# A minibinder against an Acidimicrobiia transglycosylase SLT domain protein

The binder covered a largely nonpolar surface on a transglycosylase SLT domain-containing protein from an Acidimicrobiia bacterium. This surface consisted of a target helix bearing aromatic side chains and a neighboring stretch of loops and short helices containing tryptophans. The 92-residue minibinder lay across it mainly with helices 1 and 2. All structures and binding effects here were computed, and none was tested experimentally.

Target sequence: MSAVMLGALSYMSASSQSIYPAEVERWRALVLEVFPEDEVHDVLSVMECESYGDPSVRYMEEWGQESVGLLQINEGWLTGWGDEEWAVRGHDGQSVNLEDPSTNLRAAAFIRHYERVNEKDDWSQWACQP

Starting binder sequence: DDDDDEDLEELVKFLKELKKKYSKGMFQFLQILAFLFVIKDVDPDIEELKEILQMIAELVEGGMSPEEAFAAAAEAYPDYAPEINAVKEAIQ

Predicted structure:
Amino acid sequence: MSAVMLGALSYMSASSQSIYPAEVERWRALVLEVFPEDEVHDVLSVMECESYGDPSVRYMEEWGQESVGLLQINEGWLTGWGDEEWAVRGHDGQSVNLEDPSTNLRAAAFIRHYERVNEKDDWSQWACQP
Amino acid sequence: DDDDDEDLEELVKFLKELKKKYSKGMFQFLQILAFLFVIKDVDPDIEELKEILQMIAELVEGGMSPEEAFAAAAEAYPDYAPEINAVKEAIQ
Repeated sequence: MSAVMLGALSYMSASSQSIYPAEVERWRALVLEVFPEDEVHDVLSVMECESYGDPSVRYMEEWGQESVGLLQINEGWLTGWGDEEWAVRGHDGQSVNLEDPSTNLRAAAFIRHYERVNEKDDWSQWACQP
Repeated sequence: DDDDDEDLEELVKFLKELKKKYSKGMFQFLQILAFLFVIKDVDPDIEELKEILQMIAELVEGGMSPEEAFAAAAEAYPDYAPEINAVKEAIQ
């Protein structure tokens, strides 16, 4: 395909017709790597409300844990929710970075399946609903 | 790809079965391990993770301390030792 045709195909991509802000829309391809296509709208909708697509957003919760990144993952998932006997502490809290967009999205996918299997609503862990 | 979502669902169903069999505390260690494994790797081997979780659970049920069971699992599955050892250190 010629360079002109490749440019035209890129121009016609679905991302050029987004109803989401550019800050959120930039994550569509990564969301598709993690979630089924039919869930992408729900994920982007929640992302817009939770972080406006900013992977560095941190919010301090009342209990002392932070909610981090694109989908505001609570750090309690890494520590067992403050049960110090069971908390994960290894040397490398540095090896898990919830500000990393891919890590954040994979965490959200896990949590949604975990809630679904426990017969809760798909987005029950999020204040923002799709 | 689309099969990754089905694999994740299968893993979480497996965790639900472990939740029914084991104490709350032991289950929490297994849940944290599964979580760390999934978020670290773009394409995790879900069947191998299930094997690791089952091994640890069976060793503890057989009388091994949780710390010893995680240590044995880290030796048996060295590609996953960083995650396994991170949880093991939390037991101490």

Mutations refer to the binder, and each variant was built on and compared with the best design so far.

1. L8W+G25N+A90L changed three helices. L8 had packed against target A109, F110 and H113, G25 had grazed target W86, and A90 had rested on target V88. Predicted affinity was far lower, and the variant was dropped. No reliable complex emerged. Tryptophan may have crowded the L8 site, but any of the mutations could have been responsible.

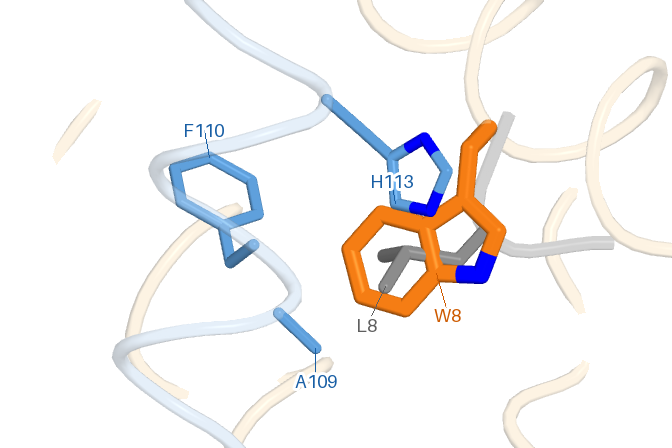
L8W beside target A109, F110 and H113, with the old side chain gray, the new one orange and target residues blue. Only one of the repeated predictions is pictured each time, with dashes for its possible hydrogen bonds; some don't hold up in repeat predictions, and the text doesn't count them.

2. L15F enlarged a helix 1 leucine that lay against target F110. It was predicted to diminish binding sharply and was discarded. The model could not place the binder with confidence, perhaps because a rigid ring did not fit where leucine had.

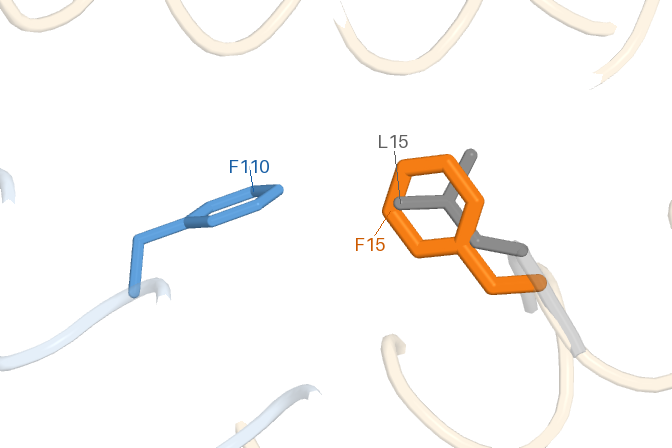
L15F overlaid on the earlier pose, beside target F110.

3. L8A shortened the leucine touching target A109, F110 and H113. By the model, this variant was much less likely to bind, so leucine stayed. No dependable pose was found. A methyl group probably left too much of this nonpolar patch uncovered.

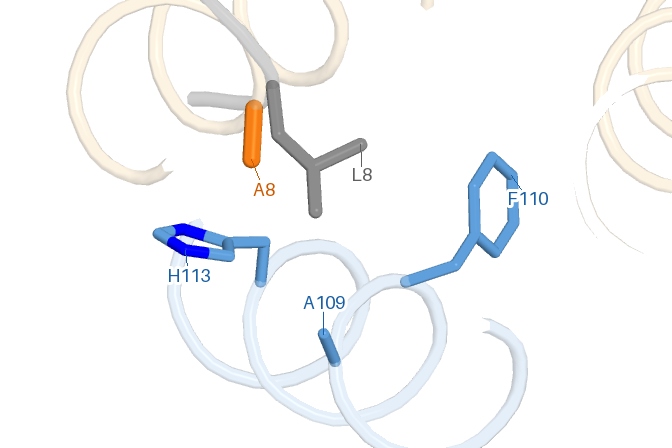
L8A overlaid on the earlier pose, with target A109, F110 and H113.

4. Q28K put a positive charge on helix 2, where glutamine had only brushed target G80, D83 and W86. The variant was predicted to bind far more weakly and was set aside. It had no convincing pose, a result that neither the light original contacts nor the nearby acidic D83 explained.

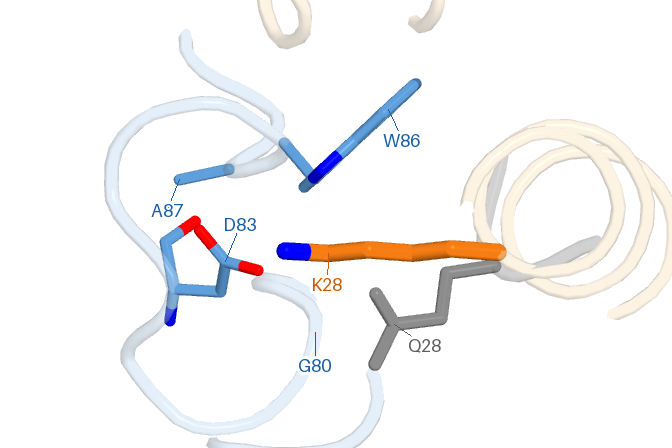
Q28K overlaid on the earlier pose, near target G80, D83 and W86.

5. D1N neutralized the binder's first side chain, which had no steady target contact. Predicted affinity was higher, and this became the best design so far. N1 formed backbone-to-backbone hydrogen bonds with target L32, E33 and F35, while binder E9 reached target H113 and binder A90 reached target W86. Removing negative charge may have eased the acidic terminus's approach to target E33.

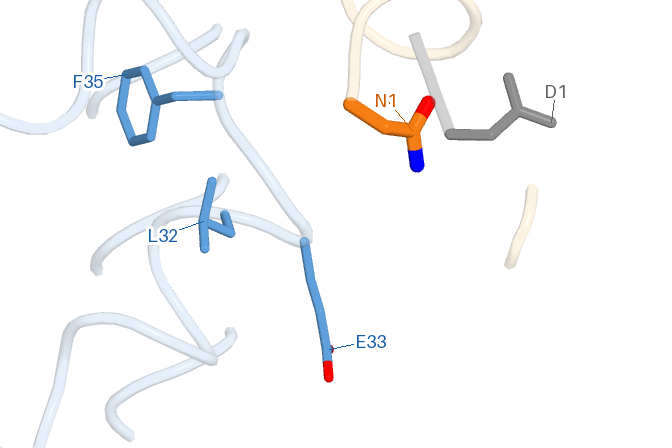
D1N with target L32, E33 and F35.

6. A90Q lengthened a helix 5 alanine that now touched target W86. It was predicted to boost binding greatly and was carried forward. Q90 packed on target V88 and G90, and binder D5 gained a backbone hydrogen bond to target H113, although binder Q28 and I32 lost contacts with target G80. Glutamine's reach and polar tip probably suited this exposed loop.

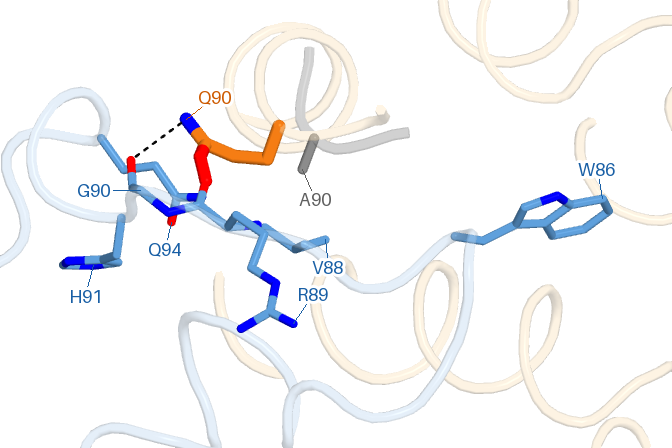
A90Q near target W86, V88, R89 and G90.

7. F35Q replaced the helix 2 ring nestled among target W77, L78, A107, F110 and I111. The model made binding much less likely, and F35 was retained. The variant lacked a trustworthy pose. A smaller, polar amide presumably could neither fill this hydrophobic pocket nor find hydrogen-bond partners there.

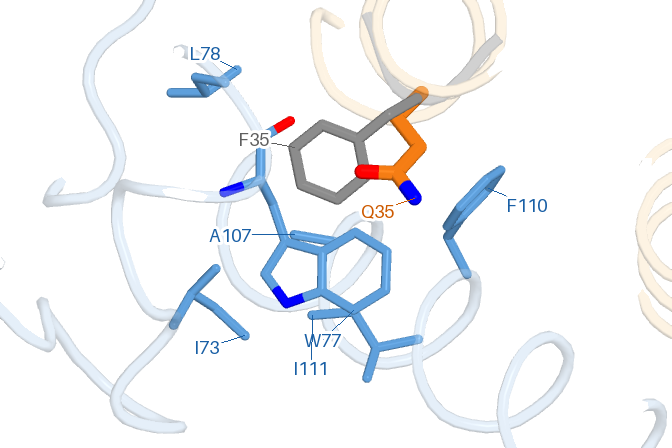
F35Q overlaid on the earlier pose, among target W77, L78, A107, F110 and I111.

8. L36R+K40L+V42P altered the end of helix 2 and the following loop. L36 had skimmed target Q94 and V96, K40 had packed on V96 and hydrogen-bonded to the Q94 backbone, and V42 had grazed target R106. The variant was predicted to bind more tightly, and all three mutations were kept. L40 still packed on V96, while R36 and P42 touched the target only lightly. Binder I39 gained packing on R106, and binder Q90 a hydrogen bond to the target L78 backbone. Leucine may have suited the nonpolar V96, but no mutation was tested alone.

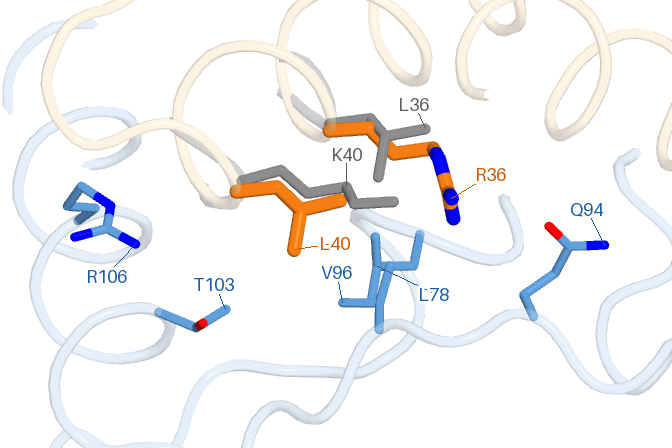
K40L and L36R with target L78, Q94, V96 and R106.

9. P82K replaced a helix 5 proline with no steady target contact. Predicted affinity was about the same, and the mutation was not adopted. Lysine also stayed clear of the target, which probably explained the indifference.

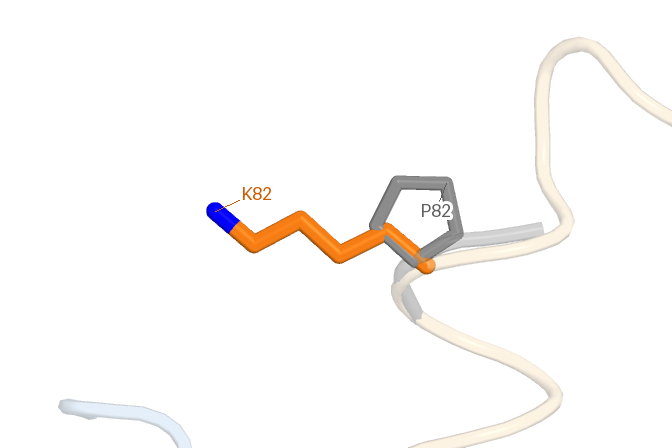
P82K, with no target residue close enough to draw.

10. V12F enlarged a helix 1 valine lying against target F110, H113, Y114 and V117. It was predicted to diminish binding, so valine remained. F12 touched the same residues, but binder D5 lost packing on target P36 and its backbone hydrogen bond to H113, and binder L8 left target A109. The ring may have levered the start of the helix away.

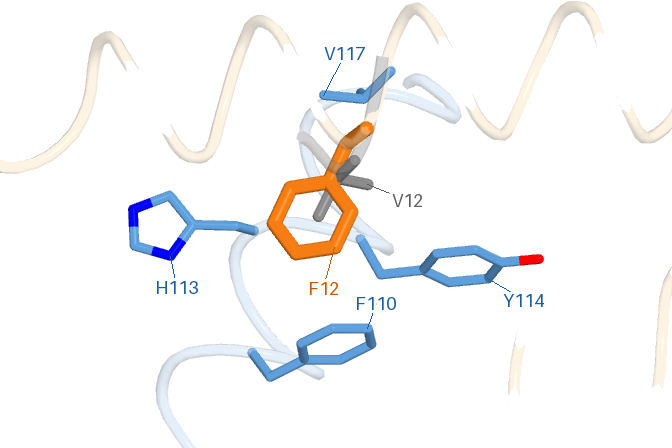
V12F against target F110, H113, Y114 and V117.

11. M26L exchanged a helix 2 methionine that made no lasting contact with the target. The model found binding about equally likely, and methionine stayed. Leucine made no steady contact either, consistent with a conservative swap outside the interface.

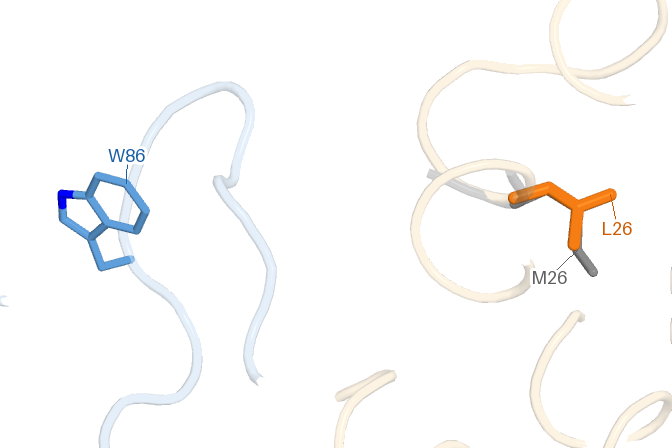
M26L near target W86.

12. M26L+F29L+I32K combined that swap with mutations of F29, which had packed on target W86, and I32, which had packed on target L78. Predicted binding was essentially unchanged, and none was carried forward. L26 grazed W86 and L29 still packed on it, while K32 lay against target L78, T79 and V88 and formed a salt bridge with target E84. Binder Q90 lost its hydrogen bond to L78, so gains and losses may have cancelled.

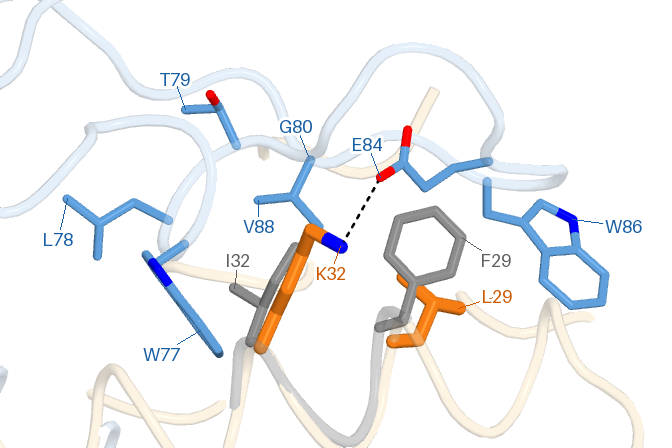
I32K and F29L with target L78, T79, E84, W86 and V88.

13. I39E introduced an acid where isoleucine had packed on target T103, R106 and A107 and made a backbone hydrogen bond to R106. Predicted affinity was much lower, and the variant was rejected. Its placement was unreliable. Burying a carboxylate probably cost more than any attraction to R106 could repay.

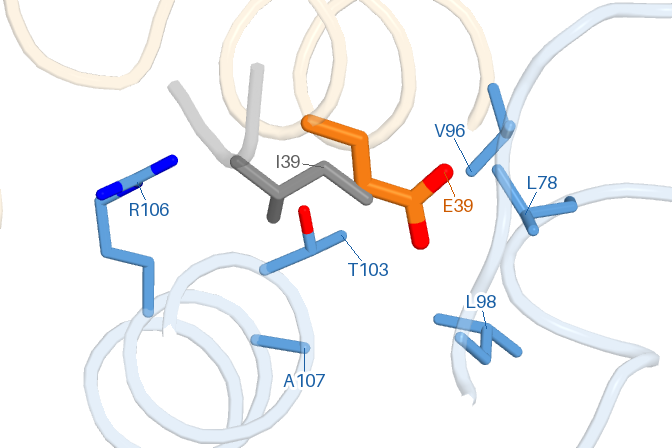
I39E overlaid on the earlier pose, with target T103, R106 and A107.

14. F35Y added a hydroxyl to the ring enclosed by target W77, L78, A107, F110 and I111. The variant was predicted to bind much more weakly and was not kept. The binder shifted, with Y35 now packing on target E115 and V117 and hydrogen-bonding to target S124. As with glutamine, the pocket appeared not to accept a polar group.

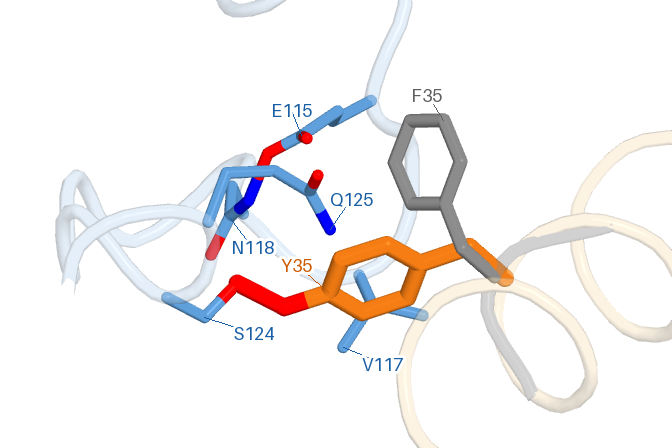
F35Y with the old binder overlaid on the new pose, near target E115, V117 and S124.

15. I91L changed a helix 5 residue that had made a backbone hydrogen bond to target R89. It had no clear effect on predicted affinity, and isoleucine stayed. L91 had no steady contact, suggesting that this peripheral bond contributed little.

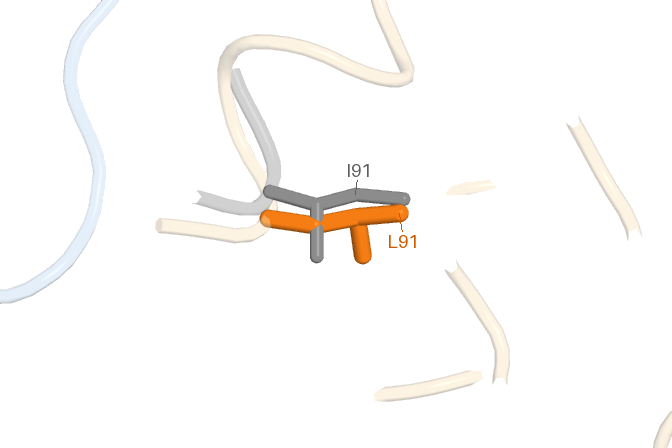
I91L, with no target residue within drawing range.

16. F14H+I32K+I39A mutated both main helices. F14 had no steady target contact, I32 had rested on target L78, and I39 had packed on target T103, R106 and A107. By the model, binding was far less likely, and the variant was dropped. No credible pose resulted. Lost packing at position 39 was a plausible cause, given I39E and the tolerance of I32K in variant 12, but F14H could also have disturbed the binder's fold.

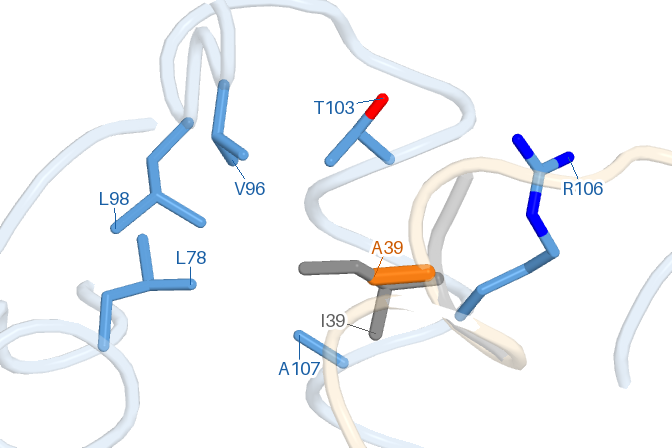
I39A overlaid on the earlier pose, with target T103, R106 and A107.

17. Q28K+I32K+P82K introduced three lysines. Q28 had packed on target G80 and I32 on target L78, while P82 had lain away from the target. The combination was predicted to diminish binding severely and was discarded. K28 packed on target E84, K32 made only glancing contacts, K82 remained distant, and binder Q31 lost its packing on target W77. Q28K was the likeliest cause, since it had also lowered predicted affinity alone.

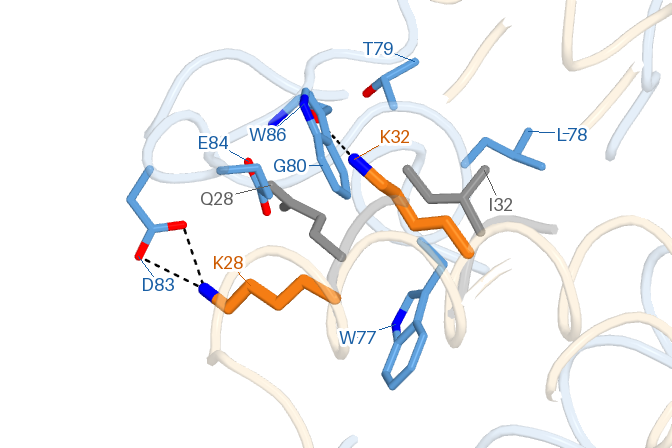
I32K and Q28K with target W77, L78, G80, D83 and E84.

18. V12T+F29W+Q31L changed three contacting residues. V12 had touched target F110, H113, Y114 and V117, F29 had touched target W86, and Q31 had packed on target W77 and Y114, hydrogen-bonding to the latter. Predicted affinity held roughly level, and the mutations were not adopted. T12 lost F110, which L31 and binder L11 picked up, and W29 added target R89. The extra packing may have offset the loss of hydrogen bonds to Y114 and, from binder D5, to H113.

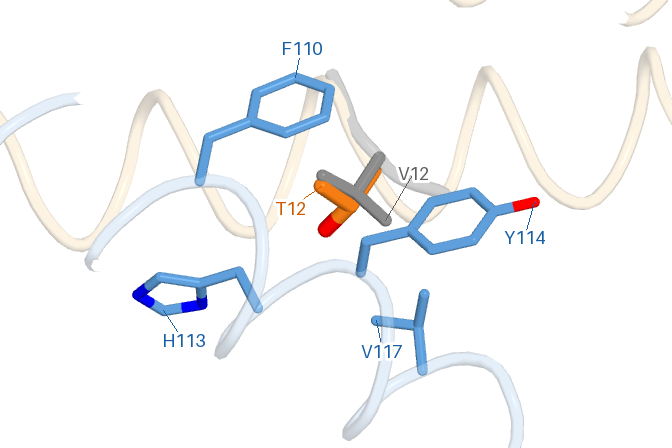
V12T with target F110, H113, Y114 and V117.

The best design overall was variant 8, carrying D1N+L36R+K40L+V42P+A90Q. It had a confidently modeled interface and was predicted to bind far more tightly than the starting design.

Final binder sequence: NDDDDEDLEELVKFLKELKKKYSKGMFQFLQILAFRFVILDPDPDIEELKEILQMIAELVEGGMSPEEAFAAAAEAYPDYAPEINAVKEQIQ

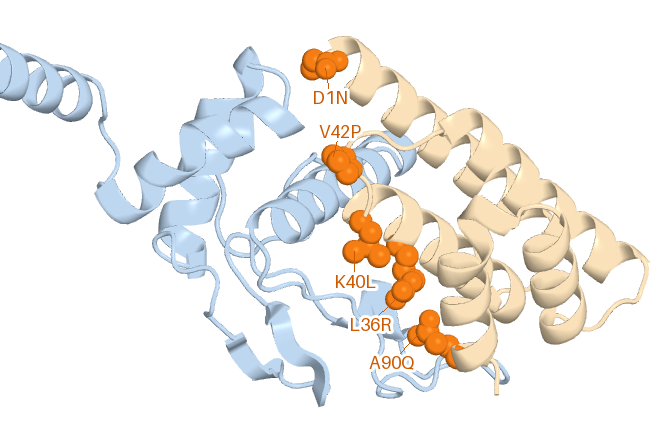
The final complex, with the target pale blue, the binder pale orange and side chains that differ from the start as orange spheres.

The predictions favored a closely fitted hydrophobic core. Binder position 35 needed phenylalanine, without a polar group, in the pocket formed by target W77, L78, A107, F110 and I111. Position 39 favored a bulky aliphatic residue against target T103, R106 and A107. Along target F110 to V117, helix 1 did best with leucines at 8 and 15 and a small branched residue at 12.

The predicted gains came at the edges, from a neutral asparagine at binder position 1, glutamine at 90, and R36, L40 and P42 as a group. Positions 26, 82 and 91 tolerated the swaps tried, as did 29 and 31 in combination. The changes to avoid, by the model, were aromatic rings at 12 or 15, shortening of L8, polar side chains at 35, an acid at 39, and lysine at 28 despite the target's nearby acidic residues.